Tuning a nanobody against a bacterial ribosomal subunit interface protein

The target, a bacterial ribosomal subunit interface protein or one domain of it: MSRLKINFETPQFTADKSLLDYISIKLAKAENYFDNIQSIDVYLKLENAGQIKDKQVDLKLRVPGKTLLASGADKSFEAAYDQAAGGLKKQILKYKERLRVSK

The starting nanobody: QVQLQESGGGLVQAGGSLRLSCAASGSLRNVVVMGWYRQAPGKEREFVAAITRSGLTDYADSVKGRFTISRDNAKNTVYLQMNSLKPEDTAVYYCAVLRRGPTLERYWGQGTQVTVSS

Predicted complex (target, then binder):
Amino acid sequence: MSRLKINFETPQFTADKSLLDYISIKLAKAENYFDNIQSIDVYLKLENAGQIKDKQVDLKLRVPGKTLLASGADKSFEAAYDQAAGGLKKQILKYKERLRVSK
Amino acid sequence: QVQLQESGGGLVQAGGSLRLSCAASGSLRNVVVMGWYRQAPGKEREFVAAITRSGLTDYADSVKGRFTISRDNAKNTVYLQMNSLKPEDTAVYYCAVLRRGPTLERYWGQGTQVTVSS
């Protein structure tokens, strides 16, 4: 049994259940990349500048010895999440490569 | 505490089908995702399929179109229908659930062996 601390931060609104479920199933898929994920913070924000892509997602992933950060912005939170998660995956792969080399 | 019991694994010829079941019991309040992972000898565990309580599904690219996940909320059971099986699908298949509380808790079953012969 493992525990992953996931926090959702929505400072400007209440996220609906379907959005939270979308993110949860995608996080379940993503764990293949790392065994020692300690926590993840998911920040869901609205940008007020009248932008078409006004939904922003920031991901903060804590792993042993490091915190990884990625962001995305799009017309929907689901698409913004996907963009942020893609960036985070690249960072996770680089982190794992550094661990393998430094042994 | 969540307990998971997989069943339905076995030996099958390539092109064949199997249906895996996973019955969940215990503290099932706030279970948000149920799913399947698999691990072949010498490989890392990989995601296969997952389903949310609302019916949203996701699949690994390698199984999309061949595998179907479903759930029976009354029985707290998730199913994986595996069609057009290939030798590459040979692995131990693990049921998993994600439960949302103060932390997201993941619970694993013991695993069921699926072997696909050529």

The site on the target combines a helical face, from Lys17 to Asn32, with the N-terminal stretch and strand from Met1 to Phe8. The nanobody meets the helix mainly with CDR2 and its framework, and the strand with CDR3. Numbering is sequential along each chain, without an antibody scheme.

All structures and binding effects here are computed predictions, and none is measured. Each mutant is built on and compared with the template, the best design so far. Replacements are always in the nanobody.

How does binding shift, if at all, with Leu56 to Val? Prediction: it shifts downward. Leu56 in CDR2 packs against the target's Tyr22 and Ile25. Valine is shorter and may not reach that patch, but the mutant yields no reliable pose in which to check.

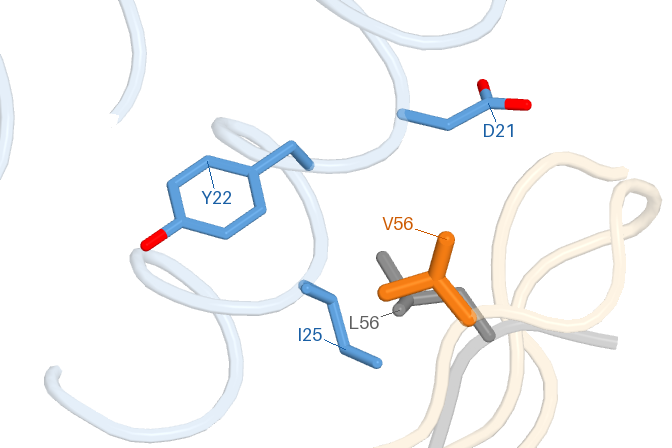
Leu56 to Val near target Asp21, Tyr22 and Ile25, with the old side chain gray, the new one orange and target residues blue. In every panel, a dashed line is a polar contact in that particular model; the discussion ignores those that don't recur across predictions.

Is Ala50 to Val with Ile51 to Val a stronger binder, a weaker one, or no change? Prediction: a weaker binder. In CDR2, Ala50 rests on target Ile25, which Ile51 only grazes. A branched side chain at 50 may crowd the helix, though the pose is uncertain and either replacement could be responsible.

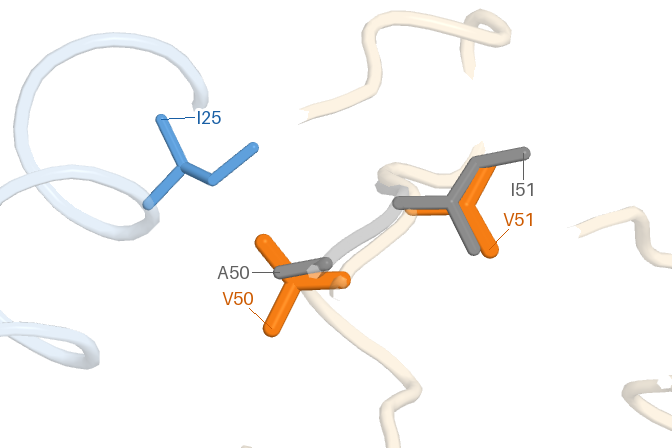
Ala50 to Val and Ile51 to Val, with target Ile25.

Might Asp58 to Glu with Thr103 to Ile bind more poorly? Prediction: no, it should bind better. In CDR2, Glu58 keeps aspartate's salt bridges to target Lys26 and Lys29, and its longer chain adds packing on Lys26. In CDR3, Ile103 lies against target Lys5 as threonine does, but offers more nonpolar surface. The nanobody's Arg53 and Arg100 also gain salt bridges to target Asp21. The credit cannot be divided, and both replacements enter the template.

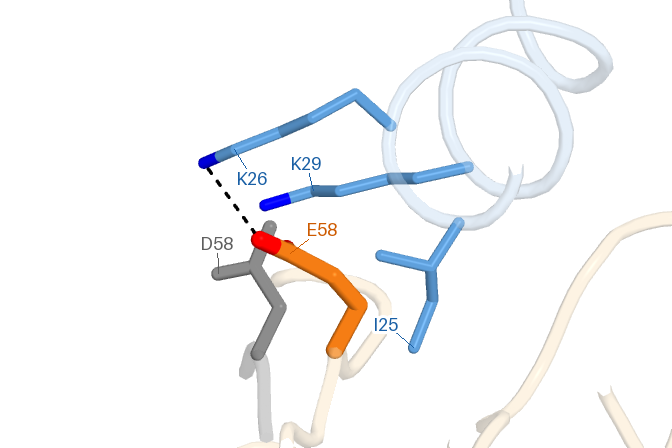
Asp58 to Glu, with target Ile25, Lys26 and Lys29.

Which way does binding move with Ile103 to Met and Arg106 to Tyr? Prediction: it stays about level. Met103 adds target Arg3 to the contact with Lys5. Tyr106, also in CDR3, still packs on target Glu31 but cannot form arginine's salt bridge. Elsewhere, nanobody Arg45 pairs with that glutamate, while Leu104 loses a backbone hydrogen bond to target Ile6. Gains and losses may cancel, and the template stands.

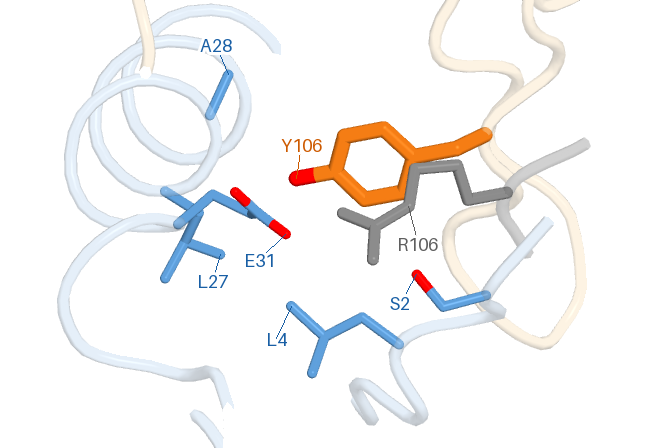
Arg106 to Tyr, with target Ser2, Leu4, Leu27, Ala28 and Glu31.

Where does Arg106 to Gln belong: stronger, weaker or unchanged? Prediction: a stronger binder. Giving up arginine's salt bridge to target Glu31, Gln106 packs on target Leu4 and hydrogen bonds to its backbone through both side chain and main chain. Fastening CDR3 to this stretch appears to be worth more than the charge pair, even though nanobody Arg100 loses its hold on target Leu20 and Asp21. Gln106 joins the template.

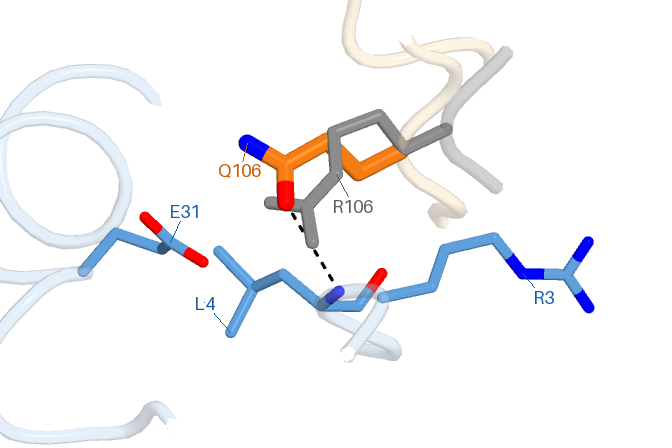
Arg106 to Gln, with target Arg3, Leu4 and Glu31.

Should we expect poorer binding from Val32 to Lys with Ala50 to Trp? Prediction: yes, much poorer. Val32 in CDR1 packs on target Asp21, and Ala50 on target Ile25. Lysine might pair with the aspartate, but no dependable pose emerges. Tryptophan probably needs more room than the helix leaves, which fits the earlier valine at 50, though neither is tried alone.

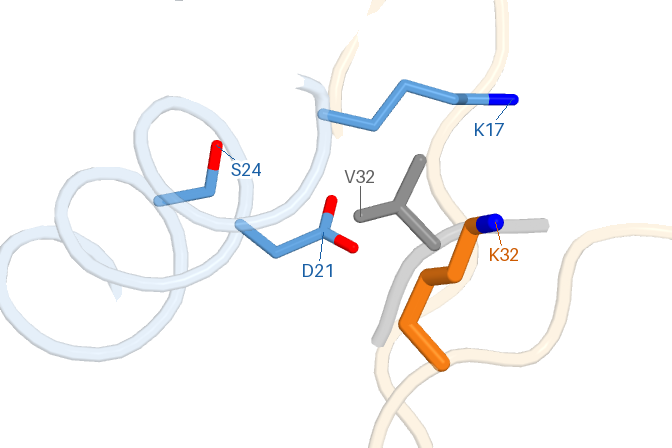
Val32 to Lys, with target Lys17, Asp21 and Ser24.

What happens to binding with Tyr59 to Ser and Leu98 to Ser? Prediction: it drops sharply. Tyr59 in CDR2 hydrogen bonds to target Lys29 through its backbone, which serine could also do. Leu98 in CDR3 packs on target Ser24, and a small polar residue may leave a gap there. With no trustworthy model of this complex, that remains a guess.

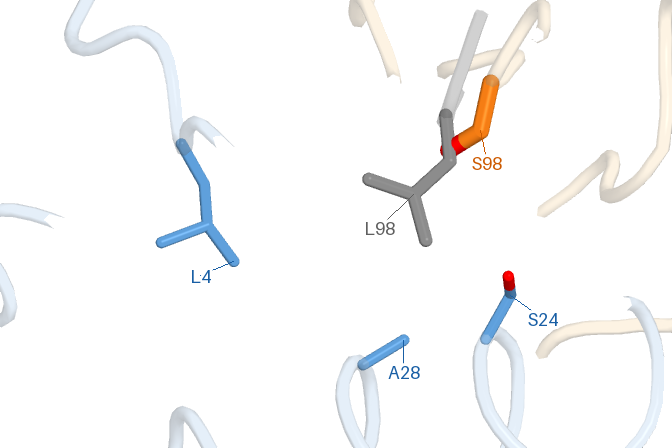
Leu98 to Ser, with target Leu4, Ser24 and Ala28.

Does Arg100 to Trp with Ile103 to Ser come out stronger, weaker or the same? Prediction: weaker. In CDR3, Trp100 packs on target Phe8 and Leu20, where arginine only brushes Leu20. Ser103, however, gives up isoleucine's packing on target Lys5 and Asn7, and nanobody Gln106 loses its main-chain bond to target Leu4. The new aromatic contact seems not to repay a looser grip along the strand.

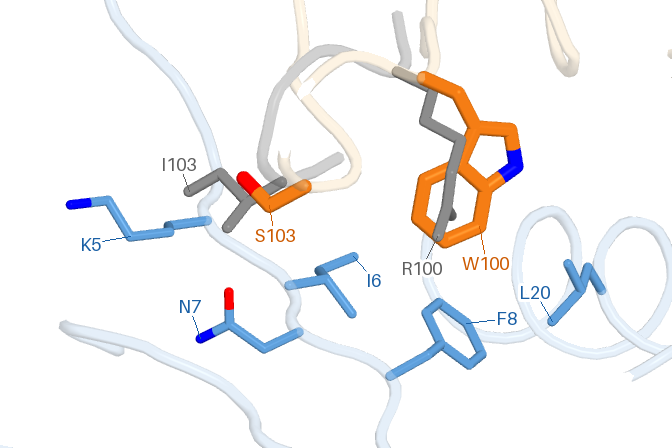
Ile103 to Ser and Arg100 to Trp, with target Lys5, Ile6, Asn7, Phe8 and Leu20.

Could Arg53 to Asp with Thr57 to Ile weaken binding? Prediction: no, binding should improve. Arg53 in CDR2 pairs with target Asp21 but sits near the like charge of target Lys17. Aspartate reverses this, pairing with Lys17 while lying close to Asp21. That target aspartate now takes a hydrogen bond from nanobody Ser54, a salt bridge from Arg100 and packing from Leu56, which leaves target Tyr22. Residue 57 only grazes target Ile25 before and after, so the reorganized polar network is the likelier cause, though it is not isolated. Both replacements are carried forward.

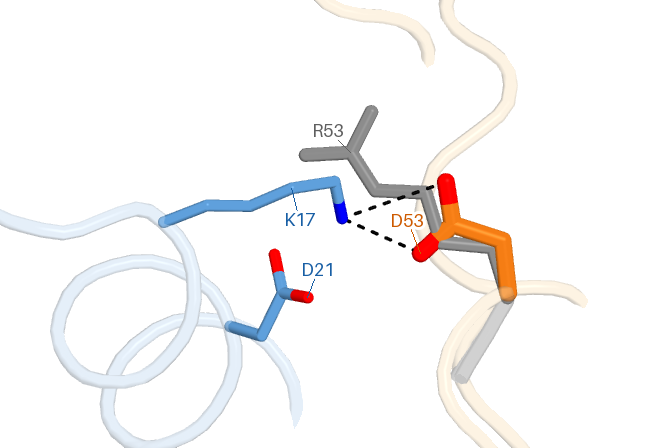
Arg53 to Asp, with target Lys17 and Asp21.

How does binding respond to Arg99 to Lys with Ile103 to Ser? Prediction: it shifts downward. Neither side chain at 99, in CDR3, makes a lasting target contact. Ser103 again loses the packing on target Lys5 and Asn7, and nanobody Gln106 loosens from target Arg3 and Leu4. The repeat suggests that serine is too small or too polar for this spot.

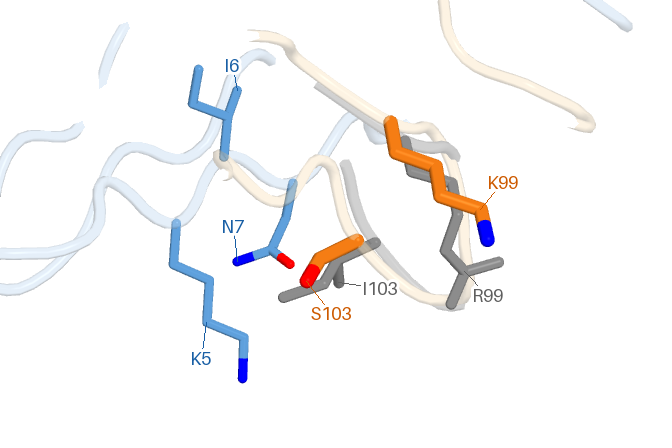
Ile103 to Ser and Arg99 to Lys, with target Lys5, Ile6 and Asn7.

Which bin takes Leu56 to Phe with Gln106 to Ile: stronger, weaker or no change? Prediction: much weaker. Phe56 extends leucine's contact with target Asp21 to Ser18, Tyr22 and Ile25. But Ile106 has no polar side chain, and glutamine's hydrogen bonds to target Leu4 and Glu31 disappear. So does the bond from nanobody Tyr37 to Glu31. These losses plausibly dominate, although phenylalanine may contribute.

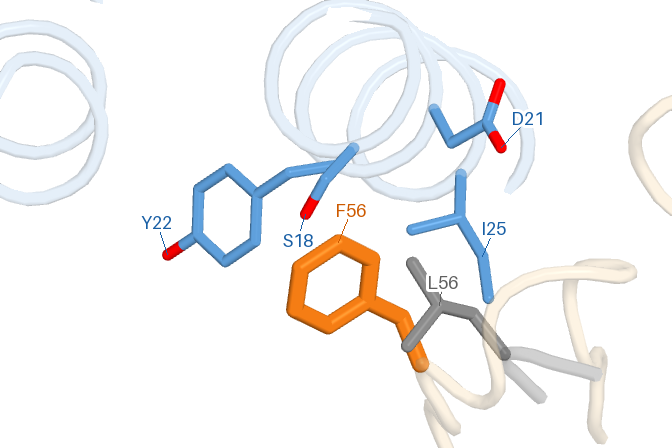
Leu56 to Phe, with target Ser18, Asp21, Tyr22 and Ile25.

Might Asp53 to Glu with Arg100 to Leu bind more poorly? Prediction: yes, poorer binding is expected. Glu53 keeps the salt bridge to target Lys17 and escapes the like charge of target Asp21. Leu100, though, loses arginine's packing on target Leu20 and its salt bridge to Asp21, with nothing steady in return. Position 100 is the more apparent cost.

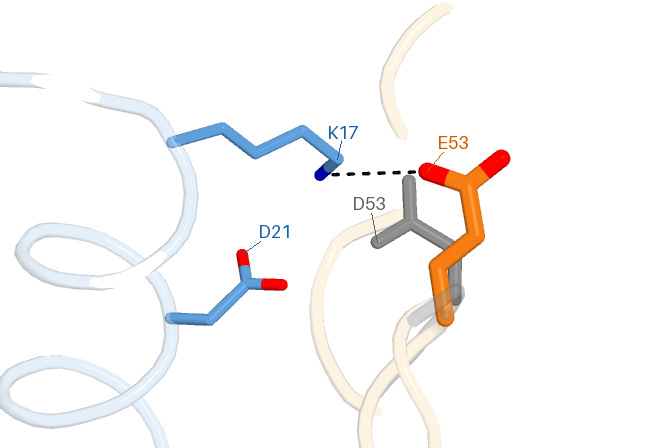
Asp53 to Glu, with target Lys17 and Asp21.

Does binding shift with Ile57 to Leu and Leu98 to Thr? Prediction: it shifts far downward. Residue 57 still only skims target Ile25. Leu98 lightly touches target Leu4, Ile6, Ser24 and Ala28, spanning strand and helix, whereas Thr98 makes no steady contact. Nanobody Gln106 also loses its hydrogen bonds to target Leu4. Together with the earlier serine, this hints that Leu98 supports CDR3 more than its light contacts suggest.

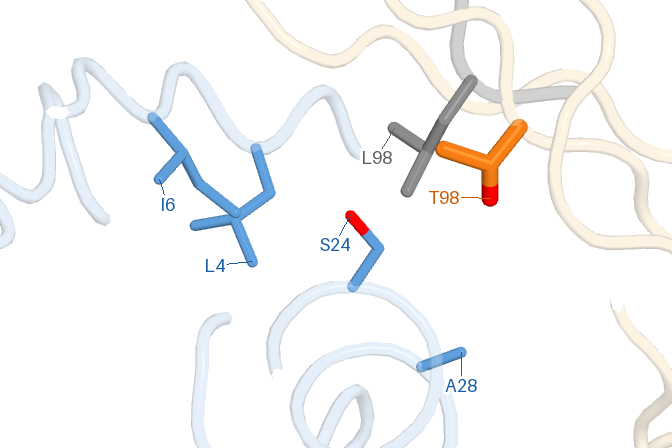
Leu98 to Thr, with target Leu4, Ile6, Ser24 and Ala28.

Stronger, weaker or unchanged: where does Ile103 to Thr with Gln106 to Arg fall? Prediction: a weaker binder. Both replacements restore starting residues. Thr103 loses the packing on target Lys5 and Asn7. Arg106 regains the salt bridge to target Glu31 but lacks glutamine's hydrogen bonds to target Leu4. As with the serine mutants, a looser hold on the strand is a likely explanation.

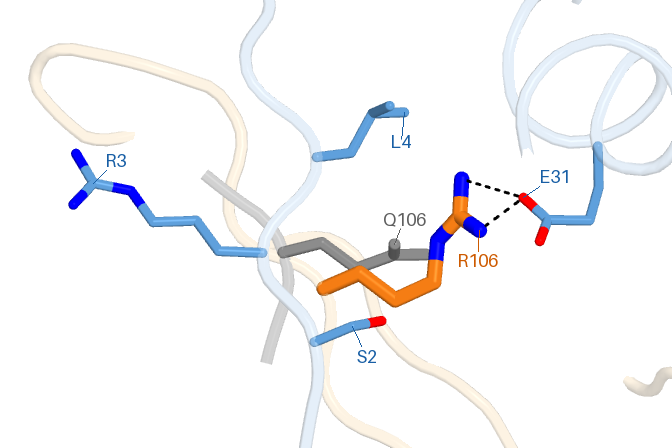
Gln106 to Arg, with target Ser2, Arg3, Leu4 and Glu31.

Would Arg29 to Phe be expected to bind more poorly? Prediction: no, binding should be similar. This CDR1 position makes no steady target contact with either side chain, which probably explains its tolerance. The template keeps arginine.

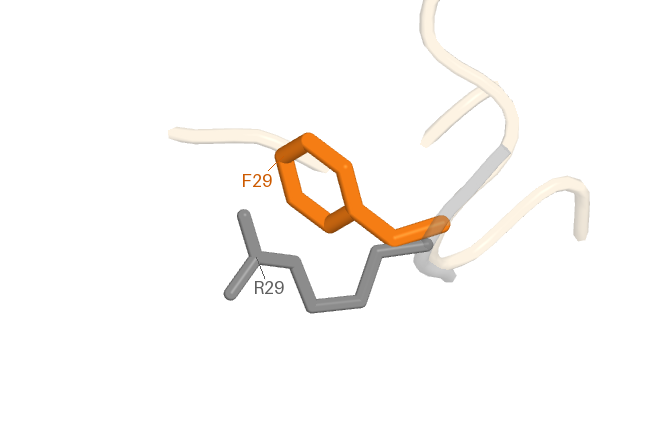
Arg29 to Phe, with no target residue close enough to be drawn.

In which direction, if any, do Leu56 to Pro and Tyr59 to Arg move binding? Prediction: downward. Arg59 preserves the backbone hydrogen bond to target Lys29. Pro56 loses leucine's packing on target Asp21 and only brushes Ile25, and nanobody Ser54 loses its bond to Asp21. Proline's short, rigid ring may unsettle this part of CDR2.

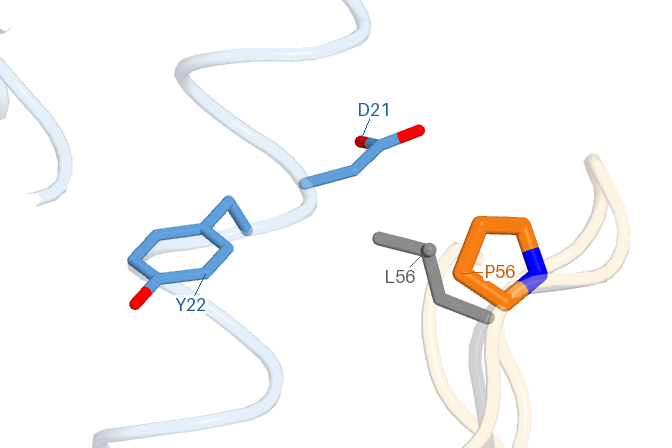
Leu56 to Pro, with target Asp21 and Tyr22.

Is Leu104 to Tyr with Gln106 to Arg stronger, weaker or unchanged? Prediction: essentially unchanged. In CDR3, Tyr104 keeps leucine's packing and backbone bond with target Ile6 and also reaches Phe8. Arg106 trades glutamine's side-chain hydrogen bonds for a salt bridge to target Glu31, but this time retains the main-chain bond to Leu4. That bond and the extra packing may offset the loss of glutamine. The template stays as it is.

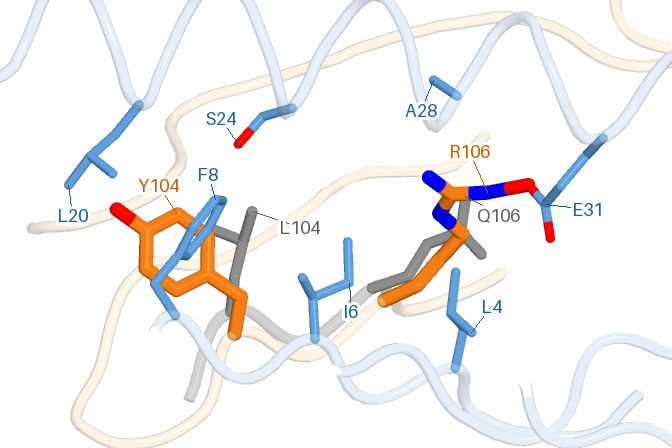
Leu104 to Tyr and Gln106 to Arg, with target Leu4, Ile6, Phe8, Leu20, Ser24, Ala28 and Glu31.

The best design overall carries Arg53 to Asp, Thr57 to Ile, Asp58 to Glu, Thr103 to Ile and Arg106 to Gln. It is predicted to bind far better than the starting nanobody, with moderate confidence in the modelled interface.

Its sequence: QVQLQESGGGLVQAGGSLRLSCAASGSLRNVVVMGWYRQAPGKEREFVAAITDSGLIEYADSVKGRFTISRDNAKNTVYLQMNSLKPEDTAVYYCAVLRRGPILEQYWGQGTQVTVSS

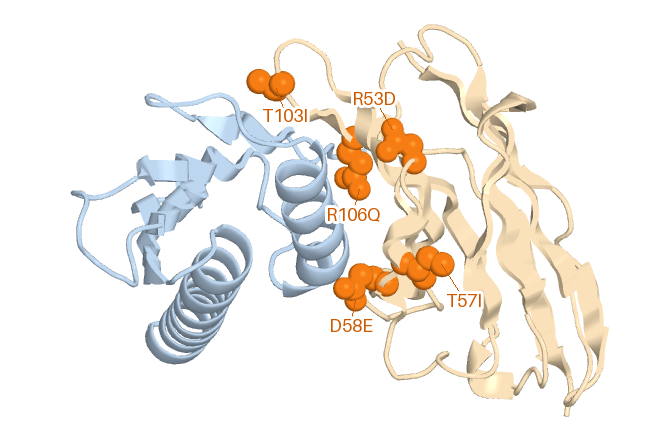
The whole final complex, with the target pale blue, the nanobody pale orange and side chains that differ from the start as orange spheres.

Along the target's helix, the predictions favor close packing bordered by matched charges. On the nanobody, that means a small Ala50 against target Ile25, leucine at 56, Glu58 toward target Lys26 and Lys29, Asp53 toward target Lys17, and Ser54 and Arg100 toward target Asp21. Framework residues Tyr37 and Phe47 cover the target from Ala28 to Asn32.

Along the target's strand, they favor backbone hydrogen bonds from nanobody positions 104 and 106 to target Ile6 and Leu4. Supporting these are a sizeable nonpolar side chain at 103, leucine at 98 and glutamine at 106, the only improvement isolated by a single replacement.

The predictions disfavor valine at 56 and, on the evidence of paired replacements, bulk at 50, proline at 56, small polar residues at 98 or 103, and isoleucine at 106. Added contacts elsewhere tend not to make up for loosening CDR3 from the strand.